Designing a minibinder against an acyl dehydratase

The target is an acyl dehydratase from Actinomycetes, possibly a single domain of the full protein. Its binding site consists of a β-strand available for pairing and a neighbouring patch of helices and loops.

Target sequence: MEAELTTFIGRELEAFDRHITRDAIGRFASAIGETNPIYHDAERARATGMKDVPVPPTFLITLEIDHRDTLRFIRELGLDAATVLHGEQVFYFRSAIYAGDRVRVQRSITGAGAKSKTLGYILTSNLFLREGEVVATSECTWLVGTEGIAHD

Starting binder, 72 residues: MRRRRSVERRSRDGGVDVPGRIREPLDPDGRSYVEAELTEDGVLEVRLVFDDPDDQPDALLVANELVDEVLA

Modelled complex:
Amino acid sequence: MEAELTTFIGRELEAFDRHITRDAIGRFASAIGETNPIYHDAERARATGMKDVPVPPTFLITLEIDHRDTLRFIRELGLDAATVLHGEQVFYFRSAIYAGDRVRVQRSITGAGAKSKTLGYILTSNLFLREGEVVATSECTWLVGTEGIAHD
Amino acid sequence: MRRRRSVERRSRDGGVDVPGRIREPLDPDGRSYVEAELTEDGVLEVRLVFDDPDDQPDALLVANELVDEVLA
């Protein structure tokens, strides 16, 4: 059976809240090799005019990846989670985010379709809200195998 | 992996300097890359394209560096 991937468009996934901490930012920065003191020292960050340690732009990926149930939606769609690959990811930032912020992450499926008889895609979109305002969004492309579903 | 940066600045509206798009390839073929742009309406866009998950830490660091340049 070929799941009609387009029927998933518009589906909302579980939302969750994250409290952003200096420690989490510093650990992320260290893990990627970012040594700029503003990510590791609040006094250095404030010396440049910031409220606190800033979130580096790519830190948002930790908010998406680290939620409790990333692959559950794949399995609930009847797709084989073992065939899933991450493709392209895009972030859009509207406001700076700092340590101490509380951010709500809202996810939905905003696109889906076939790439071939054996390969499909799913686009997820994340809204990042602080006090009800969208401060950032992201889009992620997931490539999914459809071979075991449709033809074998 | 040692990256070489390429910078494309776009003139809009008769040659006035505007924020541009900067793309940093992660491999020699440019199939994997990081791109940053500050749009006309003030939105910072960061795009990461890579197949090999082992490239992710480098992609994330490069993205931060490109953002610093775009916002400078």
């Amino acid at each position: 059976m070929e799941a009609e991937l387009t029927t998933f468009i518009g589906r909302e996934l579980e939302a969750f809240d994250r409290h952003i901490t200096r420690d989490a930012i510093g650990r992320f920065a260290s893990a990627i090799g970012e040594t700029n003191p503003i990510y590791h020292d609040a006094e250095r960050a404030r010396a440049t005019g910031m409220k606190d340690v800033p979130v580096p732009p790519t830190f948002l990926i930790t908010l998406e990846i680290d939620h409790r149930d990333t692959l559950r939606f794949i399995r609930e769609l009847g797709l084989d989670a073992a065939t899933v690959l991450h493709g392209e990811q895009v972030f859009y930032f509207r406001s700076a985010i700092y340590a101490g912020d509380r951010v709500r992450v809202q996810r939905s499926i905003t696109g889906a379709g076939a790439k071939s008889k054996t390969l499909g895609y799913i686009l997820t979109s994340n809204l990042f809200l602080r006090e009800g305002e969208v401060v950032a969004t992201s889009e992620c492309t997931w490539l999914v195998g459809t071979e075991g579903i449709a033809h074998d | 992996m040692r990256r070489r940066r390429s910078v494309e600045r776009r003139s809009r509206d008769g040659g006035v300097d505007v924020p541009g798009r900067i793309r940093e390839p992660l491999d020699p073929d440019g199939r994997s890359y990081v791109e940053a742009e500050l749009t006309e309406d003030g939105v910072l866009e960061v795009r990461l394209v890579f197949d090999d998950p082992d490239d992710q830490p480098d992609a994330l660091l490069v993205a931060n560096e490109l953002v610093d340049e775009v916002l400078a």

The binder's fourth strand runs alongside the target strand, with binder Leu44, Val46 and Leu48 making backbone hydrogen bonds to target Phe93, Phe91 and Gln89, respectively. The binder's helix lies against the neighbouring patch. All structures and binding effects here come from computation, not experiment. Every mutation is in the binder, and each mutant is made from and compared with the incumbent, the best design so far.

1. Glu45Met changes a strand residue that rests on target Val90 and Tyr92. Predicted binding is essentially unchanged, and the starting design remains the incumbent. Methionine meets the same neighbours, suggesting that this contact does not need a charge.

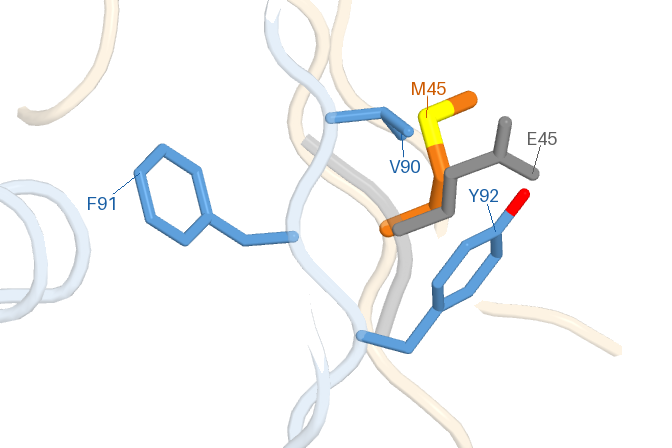
Glu45Met beside target Val90, Phe91 and Tyr92, with the old side chain gray, the new one orange and target residues blue. In every panel, a dashed line is a polar contact in that particular model; only those that persist from model to model count as bonds in the text.

2. Leu60Phe alters a helix residue in contact with target Ile61. Predicted binding is improved, and this mutant becomes the incumbent. The ring keeps that contact and reaches target Phe28, Ile32 and Thr58, probably filling a largely hydrophobic hollow more completely. Binder Leu48 also settles against target Thr58, and binder Asn64 against target Pro57.

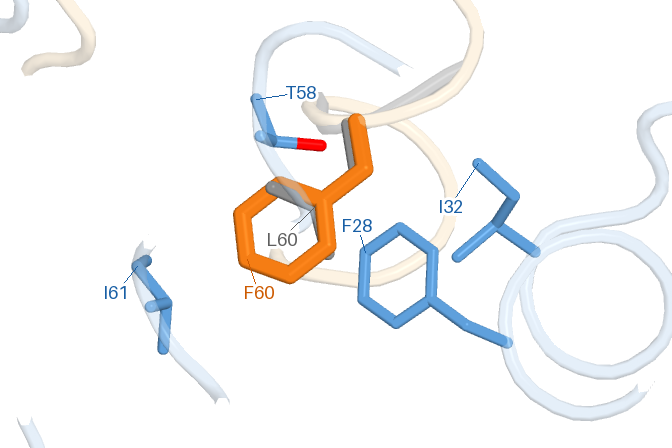
Leu60Phe among target Phe28, Ile32, Thr58 and Ile61.

3. Glu45Met returns on the Phe60 background, where the glutamate still lies against target Val90 and Tyr92. The model finds binding about as likely as before, so the incumbent stays. Methionine again appears to do the same packing job.

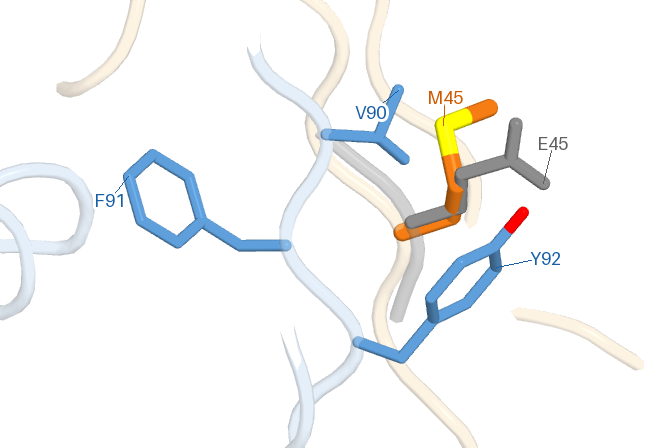
Glu45Met with target Val90, Phe91 and Tyr92.

4. Leu48Phe+Phe50Leu+Val67Ile spans strand, loop and helix. Leu48 touches target Thr58 and Phe91, Phe50 leans on target His86 and bonds to Gly87 through the backbone, and Val67 meets target Pro57. Predicted binding is reduced, and the mutations are dropped. Phe48 and Ile67 keep their partners, but Leu50 loses the backbone bond and only grazes target His86. Binder Asn64 also lets go of target Glu34 and Pro57. These losses may explain the decline, though no single mutation can be blamed.

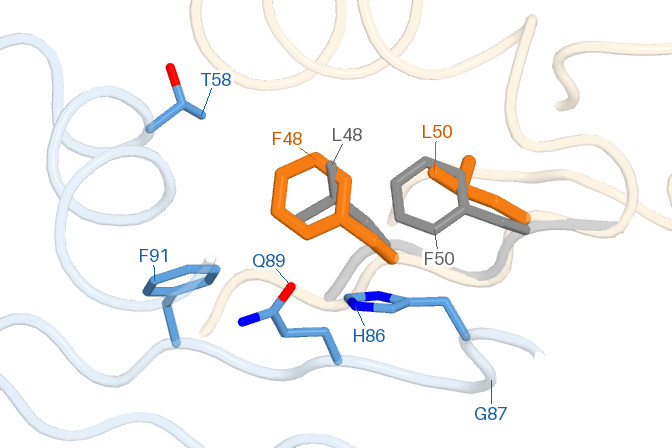
Leu48Phe+Phe50Leu near target Thr58, His86, Gly87, Gln89 and Phe91.

5. Gly42Val+Glu45Trp+Val49Thr falls entirely on the pairing strand, where Gly42 brushes target Phe93, Glu45 contacts target Val90 and Tyr92, and Val49 contacts target Glu88. By the model, this mutant is far less likely to bind, and it is discarded. It cannot be placed reliably on the target, so there are no contacts to explain the result.

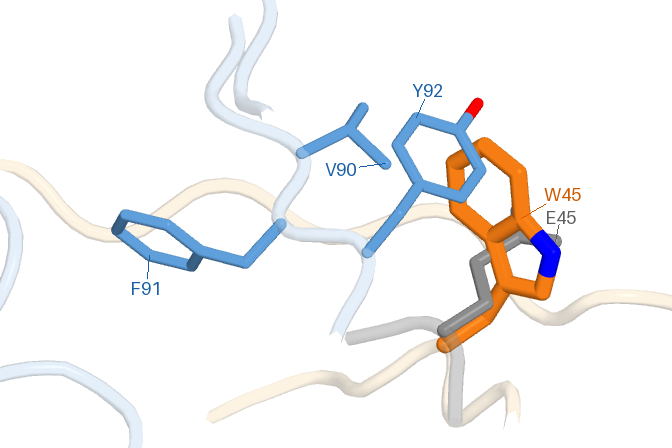
Glu45Trp, laid onto the incumbent's pose, beside target Val90, Phe91 and Tyr92.

6. Glu45Met+Leu48Thr+Gln56Asn combines the familiar methionine with changes to Leu48, which lies against target Thr58 and Phe91, and helix residue Gln56, which skims target His86. Predicted binding is reduced, leaving the incumbent in place. Met45 preserves its contacts, Thr48 keeps only the backbone bond to target Gln89, and Asn56 has no lasting partner. Since Glu45Met alone is neutral, lost packing from the smaller, more polar threonine is a plausible cause, although Gln56Asn may contribute.

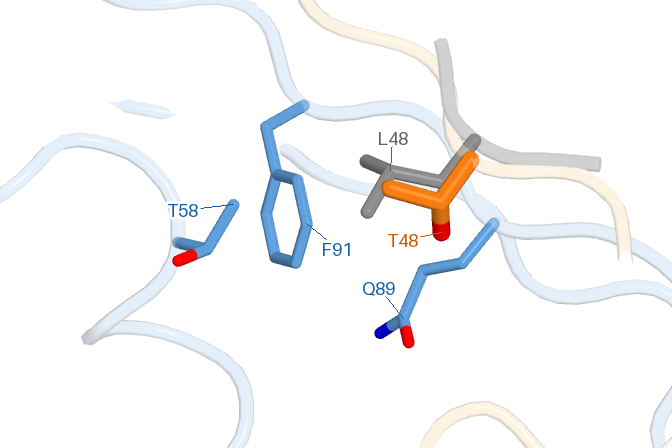
Leu48Thr with target Thr58, Gln89 and Phe91.

7. Leu44Lys+Phe50Tyr+Phe60Leu changes the strand residue against target Phe93, the loop residue at target His86 and Gly87, and the ring in the hollow. The model makes binding less likely, and the incumbent stands. Lys44 retains its backbone bond but loses its packing, Tyr50 makes only glancing contacts, and Leu60 does not reach target Ile61. The cost may be spread over all three positions.

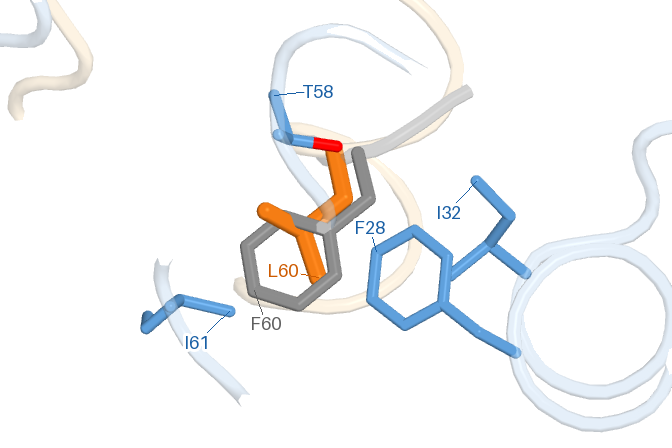
Phe60Leu among target Phe28, Ile32, Thr58 and Ile61.

8. Asn64Lys replaces a helix residue that hydrogen-bonds to target Glu34 and touches target Pro57. Predicted binding is reduced, so lysine is not kept. It forms a salt bridge with target Glu34 and contacts target Tyr39 and Pro57, but binder Leu61 loses its hold on target Gly33 and Glu34. A salt bridge must pay for removing water from both charges, and this one may not make up for the lost packing.

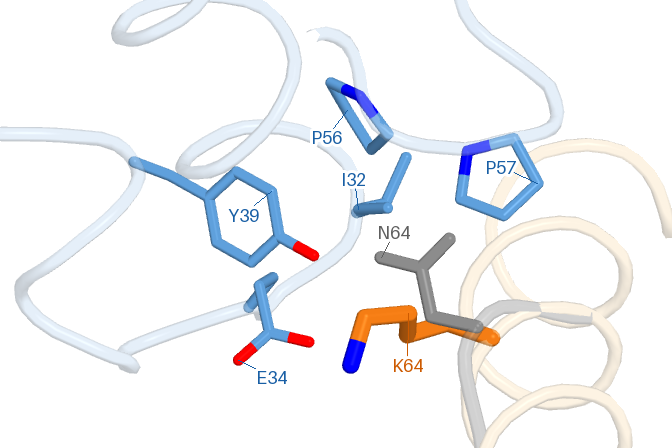
Asn64Lys near target Ile32, Glu34, Tyr39, Pro56 and Pro57.

9. Leu44Ala shortens the strand side chain lying on target Phe93. This mutant is less likely to bind, by the model, and leucine stays. Alanine keeps the backbone bond and still touches that residue, while binder Leu48 loses target Thr58. A methyl group probably buries too little of the aromatic surface.

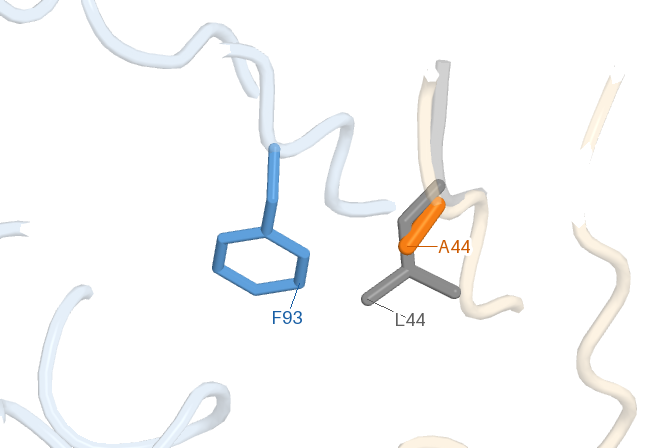
Leu44Ala beside target Phe93.

10. Phe50Asn+Phe60Leu+Leu61Met alters the loop contact with target His86 and Gly87, the ring in the hollow, and a helix leucine resting on target Gly33 and Glu34. Predicted binding is about the same, and the incumbent is retained. Asn50 only grazes target His86, Leu60 loses target Ile61, and Met61 lies against target Ile32 and Glu34. Methionine might offset the losses, but the contacts do not settle this.

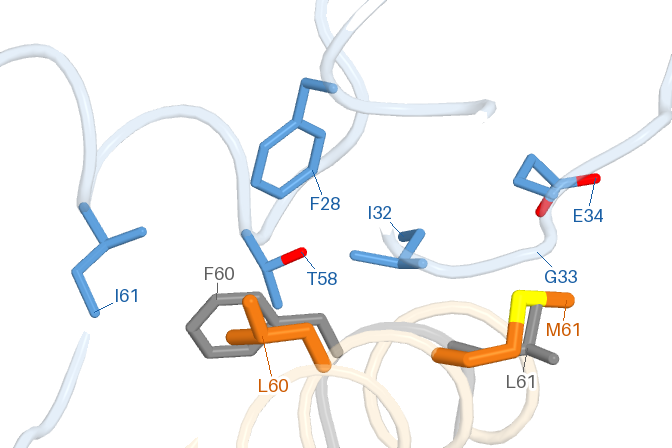
Phe60Leu+Leu61Met with target Phe28, Ile32, Gly33, Glu34, Thr58 and Ile61.

11. Pro28Asp+Glu45Met+Asn64His changes a loop proline with no stable target contact, the glutamate on target Val90 and Tyr92, and the asparagine at target Glu34 and Pro57. Predicted binding is improved, and all three mutations pass into the incumbent. His64 keeps a hydrogen bond to target Glu34, adds one to Thr58, and fits against target Pro56 and Pro57. Asp28 and Met45 gain no partners. Histidine's compact polar ring is therefore the likeliest contributor, though it is not tested alone.

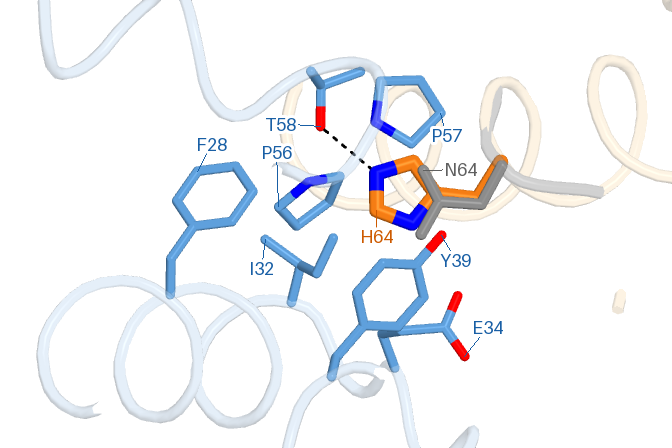
Asn64His amid target residues including Glu34, Pro56, Pro57 and Thr58.

12. Gly20Ala+Phe50Leu+Gln56Ile involves a second-strand glycine without a steady target partner, the loop residue bonded to the backbone of target Gly87, and the glutamine skimming target His86. By the model, binding is more likely, making this mutant the incumbent. Ala20 and Ile56 make no persistent target contact, and Leu50 merely brushes target His86. Binder Val46 regains a contact with target Phe93 that was lost in the previous mutant, but the contacts do not clearly explain the gain.

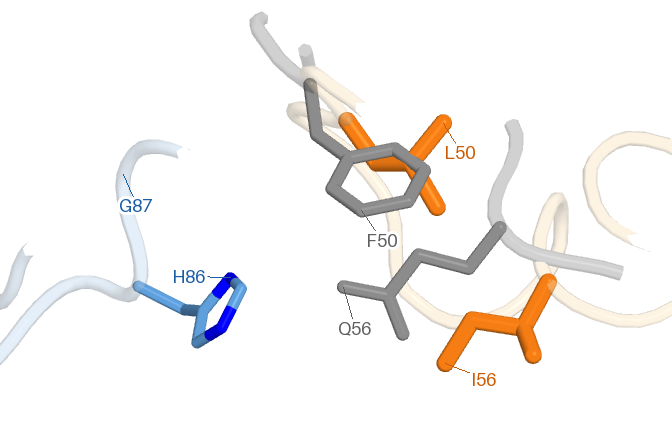
Phe50Leu+Gln56Ile near target His86 and Gly87.

13. Leu48Met+Ala63Asn+His64Tyr changes the leucine on target Phe91, a helix alanine just reaching target Thr58, and the histidine bonded to target Glu34 and Thr58. Predicted binding is greatly reduced, and none of the mutations is kept. Asn63 rests on target Thr58, while Tyr64 still packs but lacks histidine's hydrogen bonds. Both Met48 and binder Val46 lose their packing against target Phe91, so helix and strand probably suffer together.

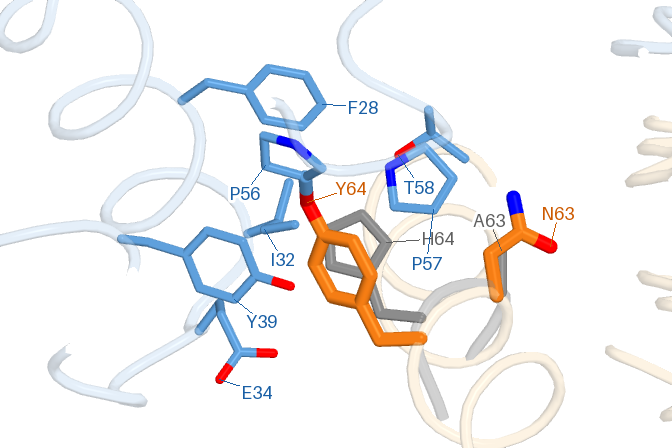
Ala63Asn+His64Tyr with target residues including Ile32, Glu34, Pro56, Pro57 and Thr58.

14. Val43Phe+Phe60Val+Val67Ile alters a strand valine on target Tyr92, the ring in the hollow, and the helix valine on target Pro57. The model rates binding as less likely, so the incumbent holds. Phe43 contacts target Arg94 instead, Val60 trades target Ile32 for Thr62, and Ile67 only skims the surface. Binder Val46 and Leu48 both lose their packing with target Phe91, suggesting a less snug fit overall.

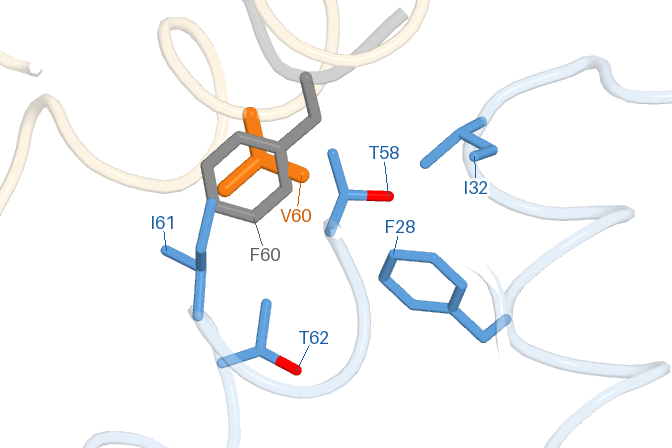
Phe60Val among target Phe28, Ile32, Thr58, Ile61 and Thr62.

15. Val43Leu+Leu44Met+Phe60Leu replaces the strand residues on target Tyr92 and Phe93, along with the ring in the hollow. Predicted binding is sharply reduced, and the mutant is set aside. Leu43 shifts to target Arg94, Met44 keeps its contacts, and Leu60 loses target Phe28 and Ile32. Packing against target Phe91 is lost again. Because Phe60Leu also occurs in a neutral mutant, the size of this drop probably depends on its context.

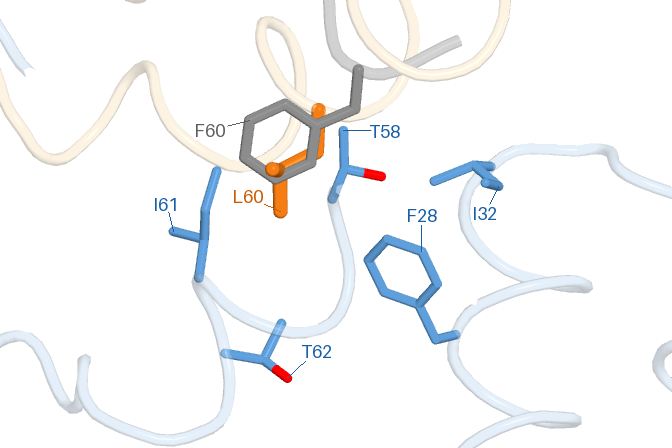
Phe60Leu with target Phe28, Ile32, Thr58, Ile61 and Thr62.

16. Leu44Val+Val46Ala+Leu61Lys changes two strand residues that between them cover target Phe91 and Phe93, plus the leucine on target Gly33 and Glu34. Binding is far less likely by the model, and the incumbent stays. Val44 keeps its contacts, Ala46 retains only its backbone bond, and Lys61 just grazes target Ile32. Binder His64 also parts from target Thr58. Lost hydrophobic packing on both strand and helix is a likely cause.

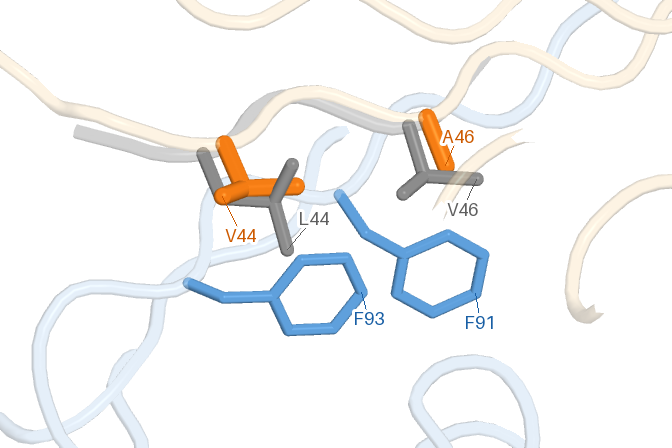
Leu44Val+Val46Ala beside target Phe91 and Phe93.

The best design overall is mutant 12, which carries Gly20Ala+Pro28Asp+Glu45Met+Phe50Leu+Gln56Ile+Leu60Phe+Asn64His. Its predicted binding is greatly improved over the start, and its interface is modelled with confidence.

Final binder: MRRRRSVERRSRDGGVDVPARIREPLDDDGRSYVEAELTEDGVLMVRLVLDDPDDIPDAFLVAHELVDEVLA

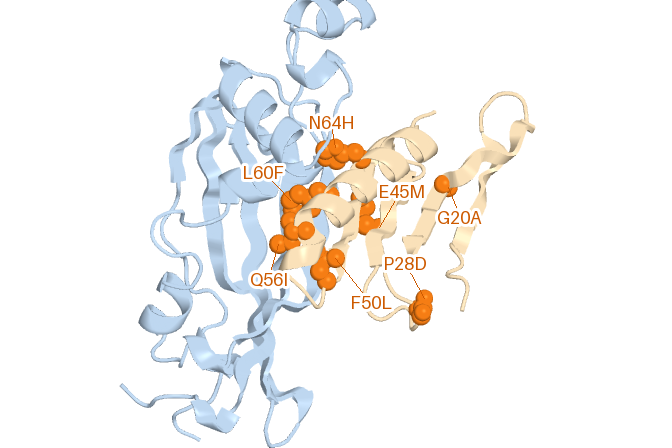
The final complex, with the target pale blue, the binder pale orange and side chains that differ from the start as orange spheres.

For this target, the predictions favor a paired strand supported by hydrophobic side chains. Binder Leu44, Val46 and Leu48 supply backbone hydrogen bonds and cover target Phe91 and Phe93. On the strand's other face, binder Val43 rests on target Tyr92, binder Arg47 forms a salt bridge with target Glu88, and position 45 accepts glutamate or methionine.

On the binder's helix, they favor phenylalanine at position 60, in the hollow lined by target Phe28, Ile32, Thr58 and Ile61. This is the only gain traced to a single mutation. Position 64 appears to suit histidine, which both packs and hydrogen-bonds, flanked by nonpolar Leu61 and Val67.

The predictions argue against alanine at binder position 44 and lysine at 64. With less certainty, because the mutations come in groups, they also discourage small or polar side chains at 46 and 48, larger ones at 43, lysine at 44 or 61, and tyrosine at 64.